The target is a DUF3343 domain-containing protein from Bacillota.

Target sequence: MKCIVTFHTIADAMHMEALCGEAKIPGRLIPVPRELSSGCGISWASEVDQEDNLKTLIEREDFDIESMVLL

Starting binder sequence: SREEDRRIIFKEVEELGEKVERLKAEGSSEEIEERIRRFEELQREFKENAGDEFEALAFLWHKMLRRVWEIEELLAAQ

This is the structural model for those sequences.
Amino acid sequence: MKCIVTFHTIADAMHMEALCGEAKIPGRLIPVPRELSSGCGISWASEVDQEDNLKTLIEREDFDIESMVLL
Amino acid sequence: SREEDRRIIFKEVEELGEKVERLKAEGSSEEIEERIRRFEELQREFKENAGDEFEALAFLWHKMLRRVWEIEELLAAQ
């Protein structure tokens, strides 16, 4: 099971990867899973144990994500 | 900022190029080589258009990223 974040724009996806790298949150950019719909087609995937770290980062940065889903 | 966005995208593209070089060592097929050639075309296009607007560069980065995903998928299928 993974924690998946989707984005409004390509630039948002790029920024999330950069921020996660700086914060040492493991994960990678993947195609948006077929179960989800996303306008930009790029998503971030981390292990489920990173969900709280991702939420903290998103709140701290006032990051406007599209969605966060456990799959 | 515009300056920070450019720094990030140039770093991201460099990292994709390094990843493709590593993927070349993992396996080969006609389909994989085709995707690598397309990636390298996009990489050249990115360098040639380095002065373009951020949105245009981001579009090229996205195309390069998709080629990387295709290569990874093909390698996993072997």
């Amino acid at each position: 099971m993974k924690c998946i974040v989707t984005f409004h724009t390509i630039a948002d996806a790029m920024h999330m990867e950069a921020l996660c790298g700086e914060a040492k949150i493991p994960g990678r950019l993947i195609p948006v899973p077929r179960e989800l719909s996303s306008g930009c087609g790029i998503s971030w995937a981390s292990e489920v144990d990173q969900e709280d770290n991702l939420k903290t980062l998103i709140e701290r940065e006032d990051f406007d994500i599209e969605s966060m889903v456990l799959l | 900022s515009r300056e920070e966005d450019r720094r990030i995208i140039f770093k991201e593209v460099e990292e994709l190029g390094e990843k493709v070089e590593r993927l070349k060592a993992e396996g080969s097929s006609e389909e994989i080589e085709e995707r690598i050639r397309r990636f390298e075309e996009l990489q050249r296009e990115f360098k040639e258009n380095a002065g373009d607007e951020f949105e245009a560069l981001a579009f090229l980065w996205h195309k390069m990223l998709r080629r990387v995903w295709e290569i990874e998928e093909l390698l996993a299928a072997q």

All structures of the binder with its target are computer models, and the binding outcomes drawn from them are predictions rather than measurements.

## Mutant 1: A58L

The change A58L greatly reduces predicted binding relative to the starting binder, which remains the parent. Ala58, in the binder's third helix, only brushes target Ile10. With leucine there, the binder cannot be placed reliably on the target, which suggests that this site has little room beyond a methyl group.

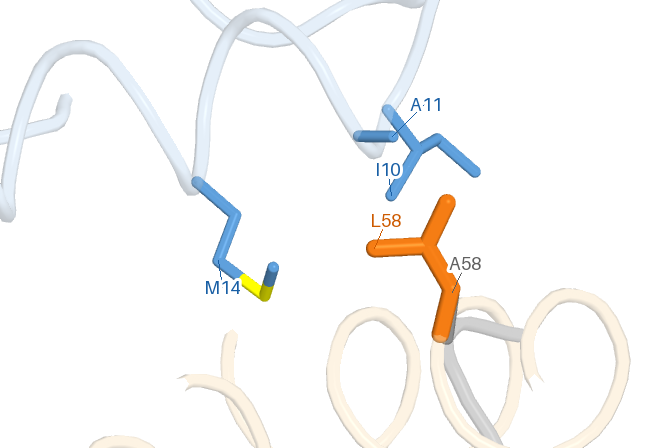
A58L overlaid on the parent's pose, with the old side chain gray, the new one orange, and target Ile10, Ala11 and Met14 blue. Each close-up shows one of several predicted models, with close polar atoms joined by dashes; a bond that most other predictions lack is treated as absent in the text.

## Mutant 2: D5L

Predicted binding is sharply reduced by D5L, and the change is dropped. Asp5, in the binder's first helix, forms a hydrogen bond with target His15. A leucine side chain cannot make that bond, a plausible reason why the modeled complex becomes uncertain.

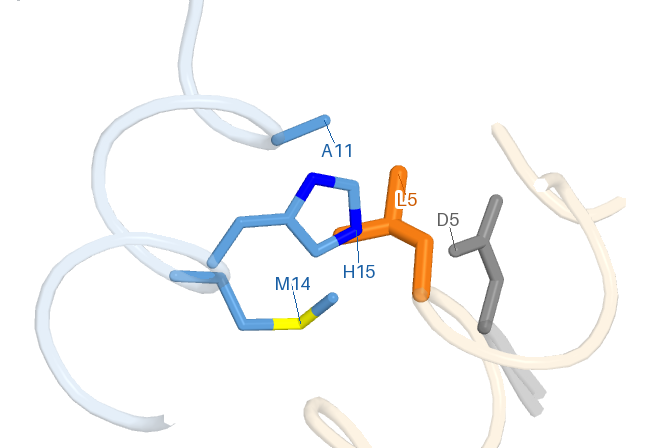
D5L overlaid on the parent's pose, near target Ala11, Met14 and His15.

## Mutant 3: A58W

With A58W, predicted binding is again greatly reduced, so alanine stays. A bulky indole replaces the methyl group beside target Ile10, and no dependable binding arrangement emerges. Together, the leucine and tryptophan results point to a size limit at binder position 58.

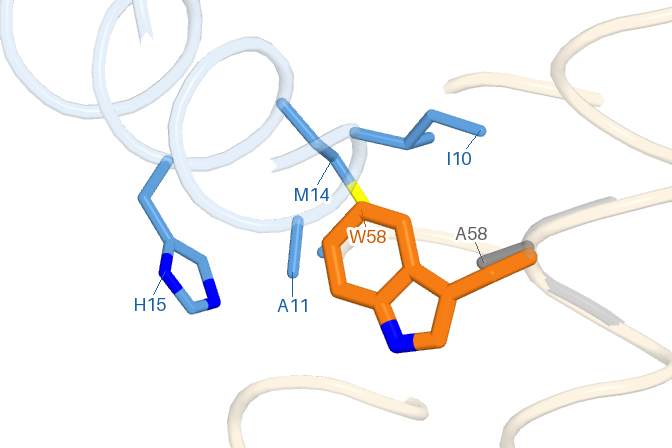
A58W superimposed on the parent's pose, with target Ile10, Ala11, Met14 and His15.

## Mutant 4: F59Q

F59Q improves predicted binding, and this mutant becomes the parent. Phe59, in the binder's third helix, has no consistent contact with the target, whereas Gln59 grazes target Ile10. So slight a contact hardly explains the gain. A polar amide may simply suit this spot better than an aromatic ring with no partner on the target.

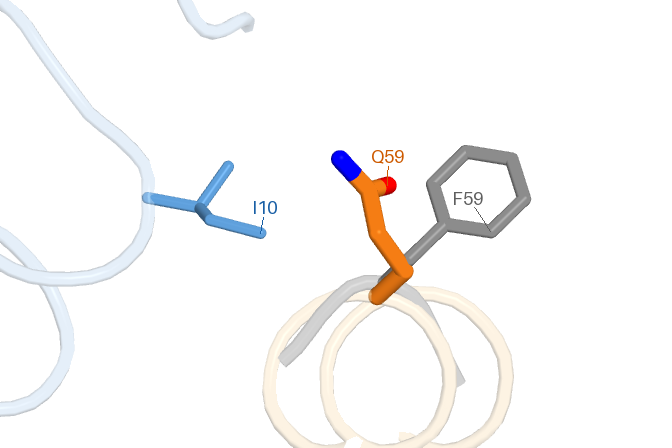
F59Q beside target Ile10.

## Mutant 5: E12A

Adding E12A improves predicted binding, so the parent now carries F59Q+E12A. Glu12, in the binder's first helix, holds a negative charge close to that of target Glu17. Alanine removes the charge and rests against target Met14. Elsewhere, binder Ile8 gains contact with target His15, while binder Trp61 loses contact with target Ile10. Relief of repulsion and the new nonpolar contact probably both contribute.

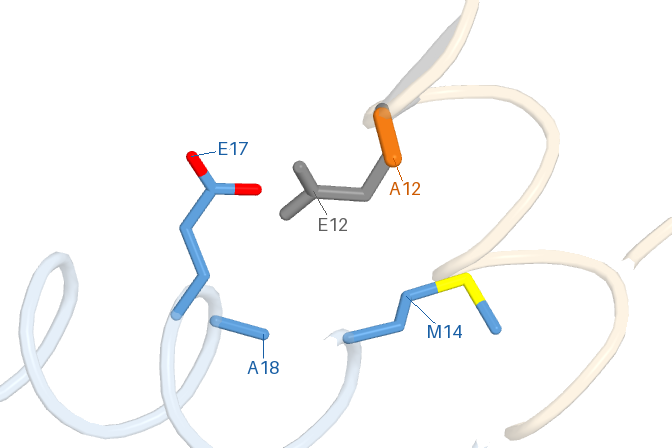
E12A with target Met14, Glu17 and Ala18.

## Mutant 6: W69L

W69L causes a large reduction in predicted binding and is not kept. Trp69, in the binder's third helix, lies against target Leu29, Ile30, Pro31 and Ile42 and forms a hydrogen bond to the backbone of Leu29. The mutant has no well-defined position on the target. Leucine is hydrophobic but lacks the broad ring and its NH donor, so hydrophobicity alone appears insufficient.

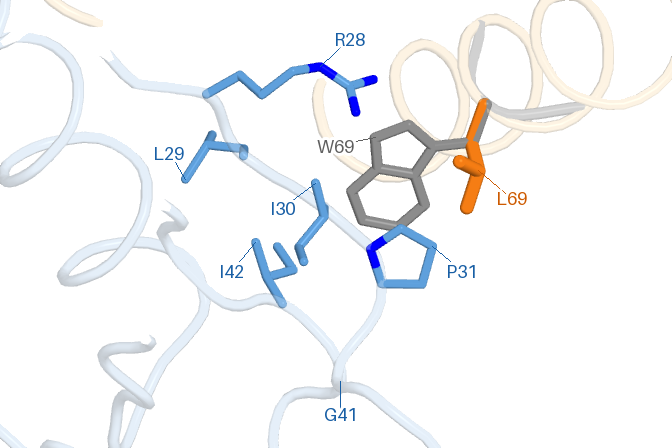
W69L overlaid on the parent's pose, with target Arg28, Leu29, Ile30, Pro31, Gly41 and Ile42.

## Mutant 7: D5Y

Predicted binding is strongly reduced with D5Y, and the parent stands. The hydrogen bond from binder Asp5 to target His15 has no clear successor, because the mutant's placement is uncertain. Tyrosine can form hydrogen bonds, but its hydroxyl sits at the far end of a large ring. Read alongside D5L, this suggests a need for a short polar group, perhaps a charged one.

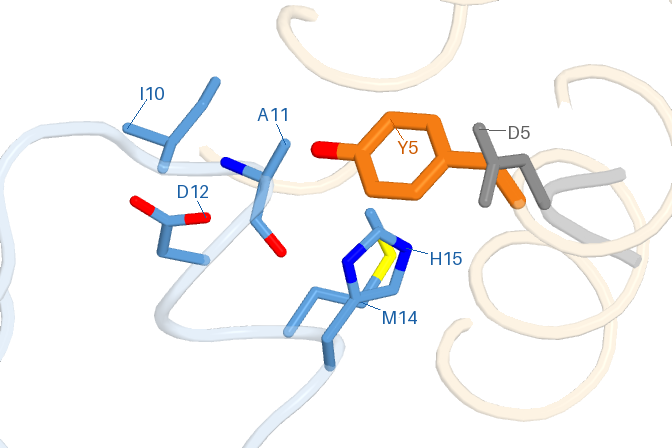
D5Y set onto the parent's pose, near target Ile10, Ala11, Asp12, Met14 and His15.

## Mutant 8: W69R

W69R greatly reduces predicted binding, so tryptophan is retained. Arginine can donate hydrogen bonds, yet the mutant adopts no trustworthy orientation. Its flexible, charged side chain probably cannot replace the indole over target Leu29, Ile30, Pro31 and Ile42, and nearby target Arg28 may repel it.

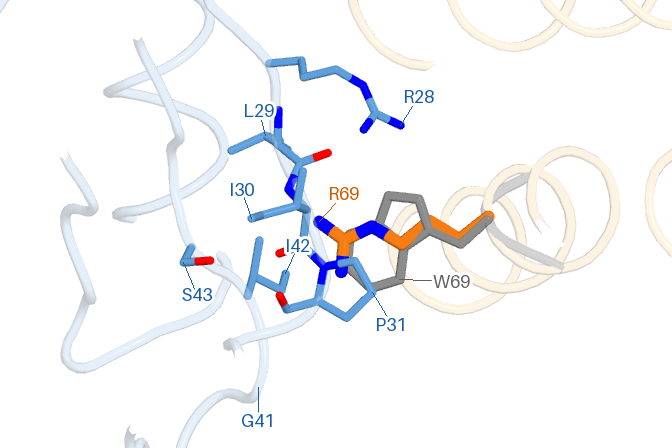
W69R overlaid on the parent's pose, among target residues including Arg28, Leu29, Ile30, Pro31 and Ile42.

## Mutant 9: F54I

The F54I mutant shows much reduced predicted binding and is set aside. Phe54, in the binder's third helix, presses against Ala11 and Met14 on a target helix. Ile54 keeps no regular contact with the target. Although it is also nonpolar, its shorter, branched side chain seems unable to reach the surface that the ring covers.

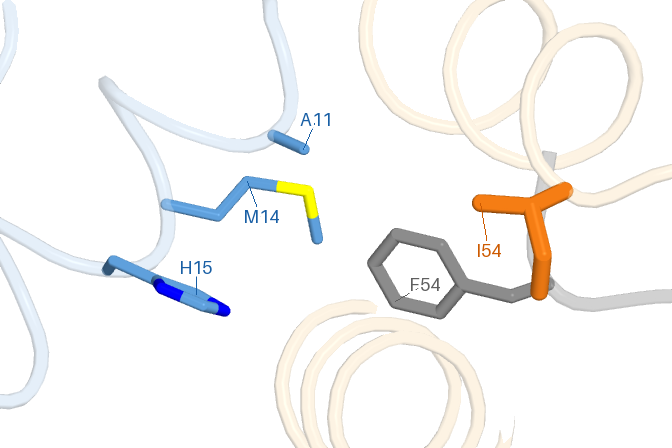
F54I with target Ala11, Met14 and His15.

## Mutant 10: F54D

F54D also reduces predicted binding by a wide margin, leaving the parent in place. Aspartate gives up the ring's contacts with target Ala11 and Met14, and binder Ala58 loses its contact with target Ile10. A short, charged side chain is probably a poor match for this nonpolar patch in both reach and chemistry.

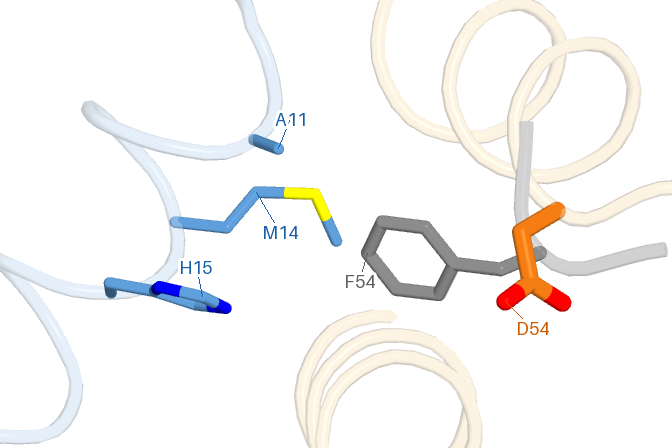
F54D with target Ala11, Met14 and His15.

## Mutant 11: E41N+H62M

Together, E41N+H62M greatly reduce predicted binding, and neither change is carried forward. Glu41, in the binder's second helix, has no persistent target contact, while His62, in the third, sits against target Ile10 and Ile42. The mutant complex is too uncertain to show new contacts. Location makes H62M the likelier cause, but the two effects cannot be separated.

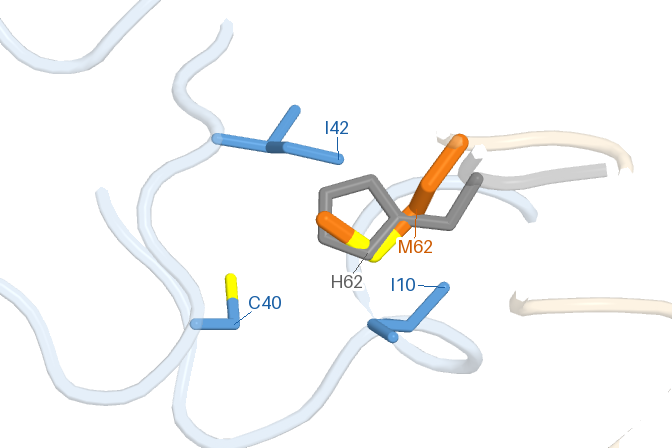
H62M with target Ile10, Cys40 and Ile42.

## Mutant 12: L65I

Predicted binding is heavily reduced by L65I, so leucine stays. Leu65, in the binder's third helix, touches target Leu29 and Ile42, but Ile65 reaches only Leu29. Target Ile10 also regains contact with binder Trp61 and loses it with binder Ala58. Isoleucine is an isomer of leucine that branches closer to the backbone, so shape appears to matter here even when size is conserved.

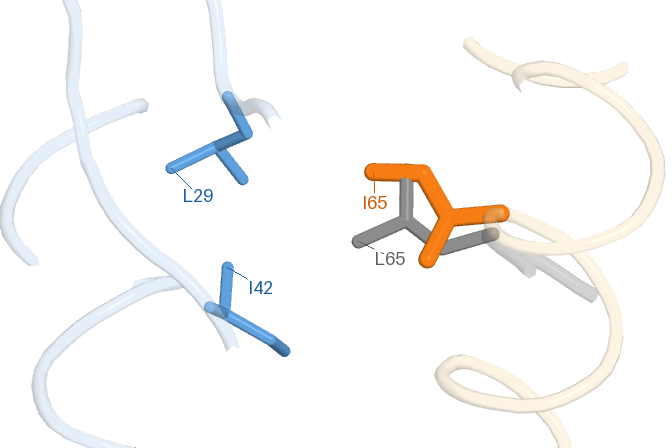
L65I beside target Leu29 and Ile42.

## Mutant 13: I8F

I8F brings a steep reduction in predicted binding and is discarded. In the parent, Ile8 of the first helix nestles against target Met14, His15 and Ala18. With phenylalanine, the binder has no convincing fit to the target, possibly because the larger, rigid ring crowds the facing helices.

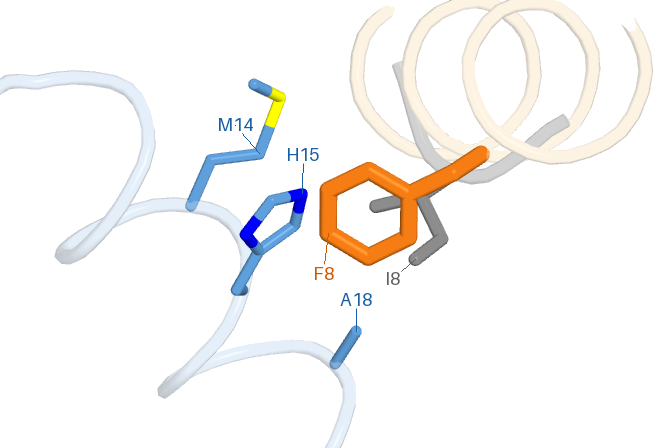
I8F superimposed on the parent's pose, with target Met14, His15 and Ala18.

## Mutant 14: F54Q

With F54Q, predicted binding is greatly reduced, and the parent is kept. Like isoleucine and aspartate, glutamine fails to maintain contact with target Ala11 and Met14. Nonpolar, charged and neutral polar replacements all fare poorly, implying that binder position 54 depends on the size and flat face of the ring.

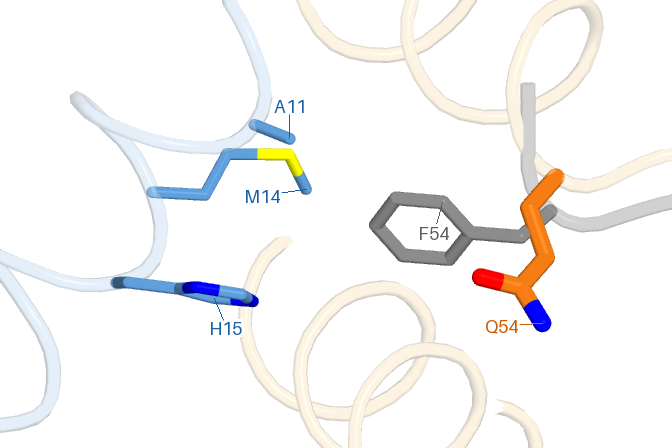
F54Q with target Ala11, Met14 and His15.

## Mutant 15: W69T+E72N

The pair W69T+E72N sharply reduces predicted binding and is not adopted. In the binder's third helix, threonine removes the indole that covers the target strand around Leu29, and asparagine removes the charge that lets Glu72 form a salt bridge with target Arg28. No reliable complex results. The earlier changes at position 69 suggest that losing tryptophan could be enough, so the cost of E72N is unknown.

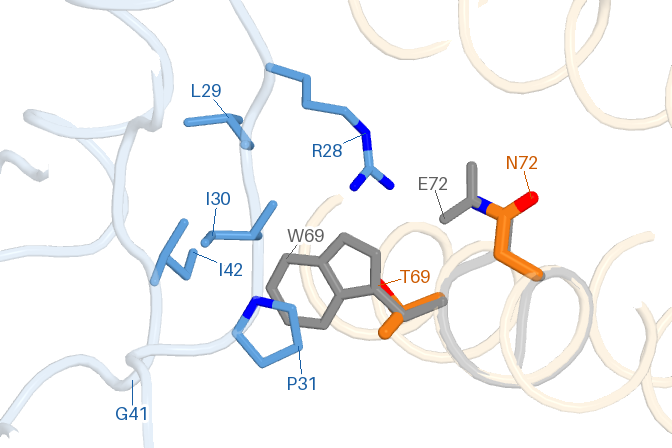
W69T+E72N overlaid on the parent's pose, with target Arg28, Leu29, Ile30, Pro31, Gly41 and Ile42.

## Mutant 16: I9L+D52A

Predicted binding is greatly improved by I9L+D52A, and both changes are kept. Leu9, in the binder's first helix, contacts target Met14 as Ile9 does in the parent. Binder position 52 lies in a loop and has no lasting target contact as either aspartate or alanine. Elsewhere, binder Trp61 regains contact with target Ile10. These small differences do not fully explain the gain. Leucine may fit better or stabilize its helix, and alanine may alter the loop, but neither change can be credited alone.

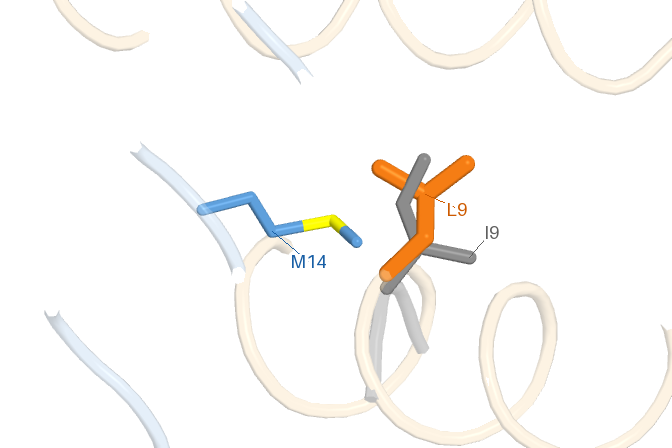
I9L beside target Met14.

## The resulting binder

Mutant 16 is the best design overall. It carries I9L+E12A+D52A+F59Q, and its predicted binding is greatly improved over that of the starting binder.

Final binder sequence: SREEDRRILFKAVEELGEKVERLKAEGSSEEIEERIRRFEELQREFKENAGAEFEALAQLWHKMLRRVWEIEELLAAQ

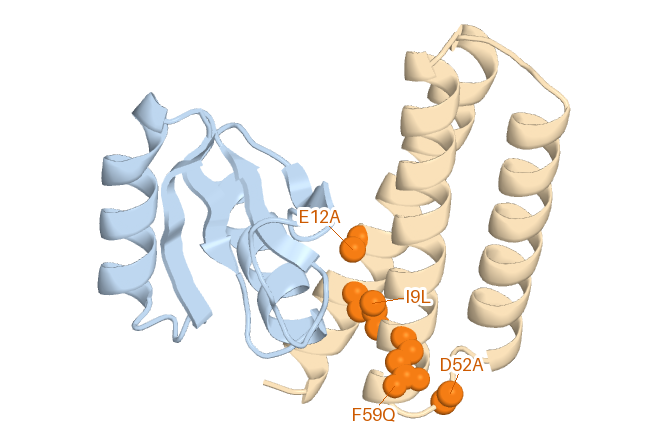
The whole final complex, with the target pale blue, the binder pale orange, and the side chains that differ from the start as orange spheres.

The predictions favor a binder whose first and third helices fit closely over a largely nonpolar target surface. Against the target helix bearing Ala11, Met14 and His15, they favor an aromatic ring at binder position 54, aliphatic side chains such as Ile8 and Leu9, and a short hydrogen-bonding partner, Asp5, for target His15. Binder Trp61 spans from that helix to target Leu29 and Ile42, with binder His62 alongside, though neither is tested alone. Over the target strands, the preferred binder residues are leucine at 65 and tryptophan at 69, which combines broad packing with a backbone hydrogen bond.

Around this core, the predictions favor a small side chain at binder position 58, glutamine over phenylalanine at 59, and alanine over a negative charge at 12, near target Glu17. Binder Glu72 offers a complementary charge to target Arg28, and binder Ala52 accompanies Leu9, although their separate contributions are unresolved. The changes to avoid are those that add bulk at binder positions 5, 8 or 58, remove the rings at 54 or 69, or shift the branch point at 65.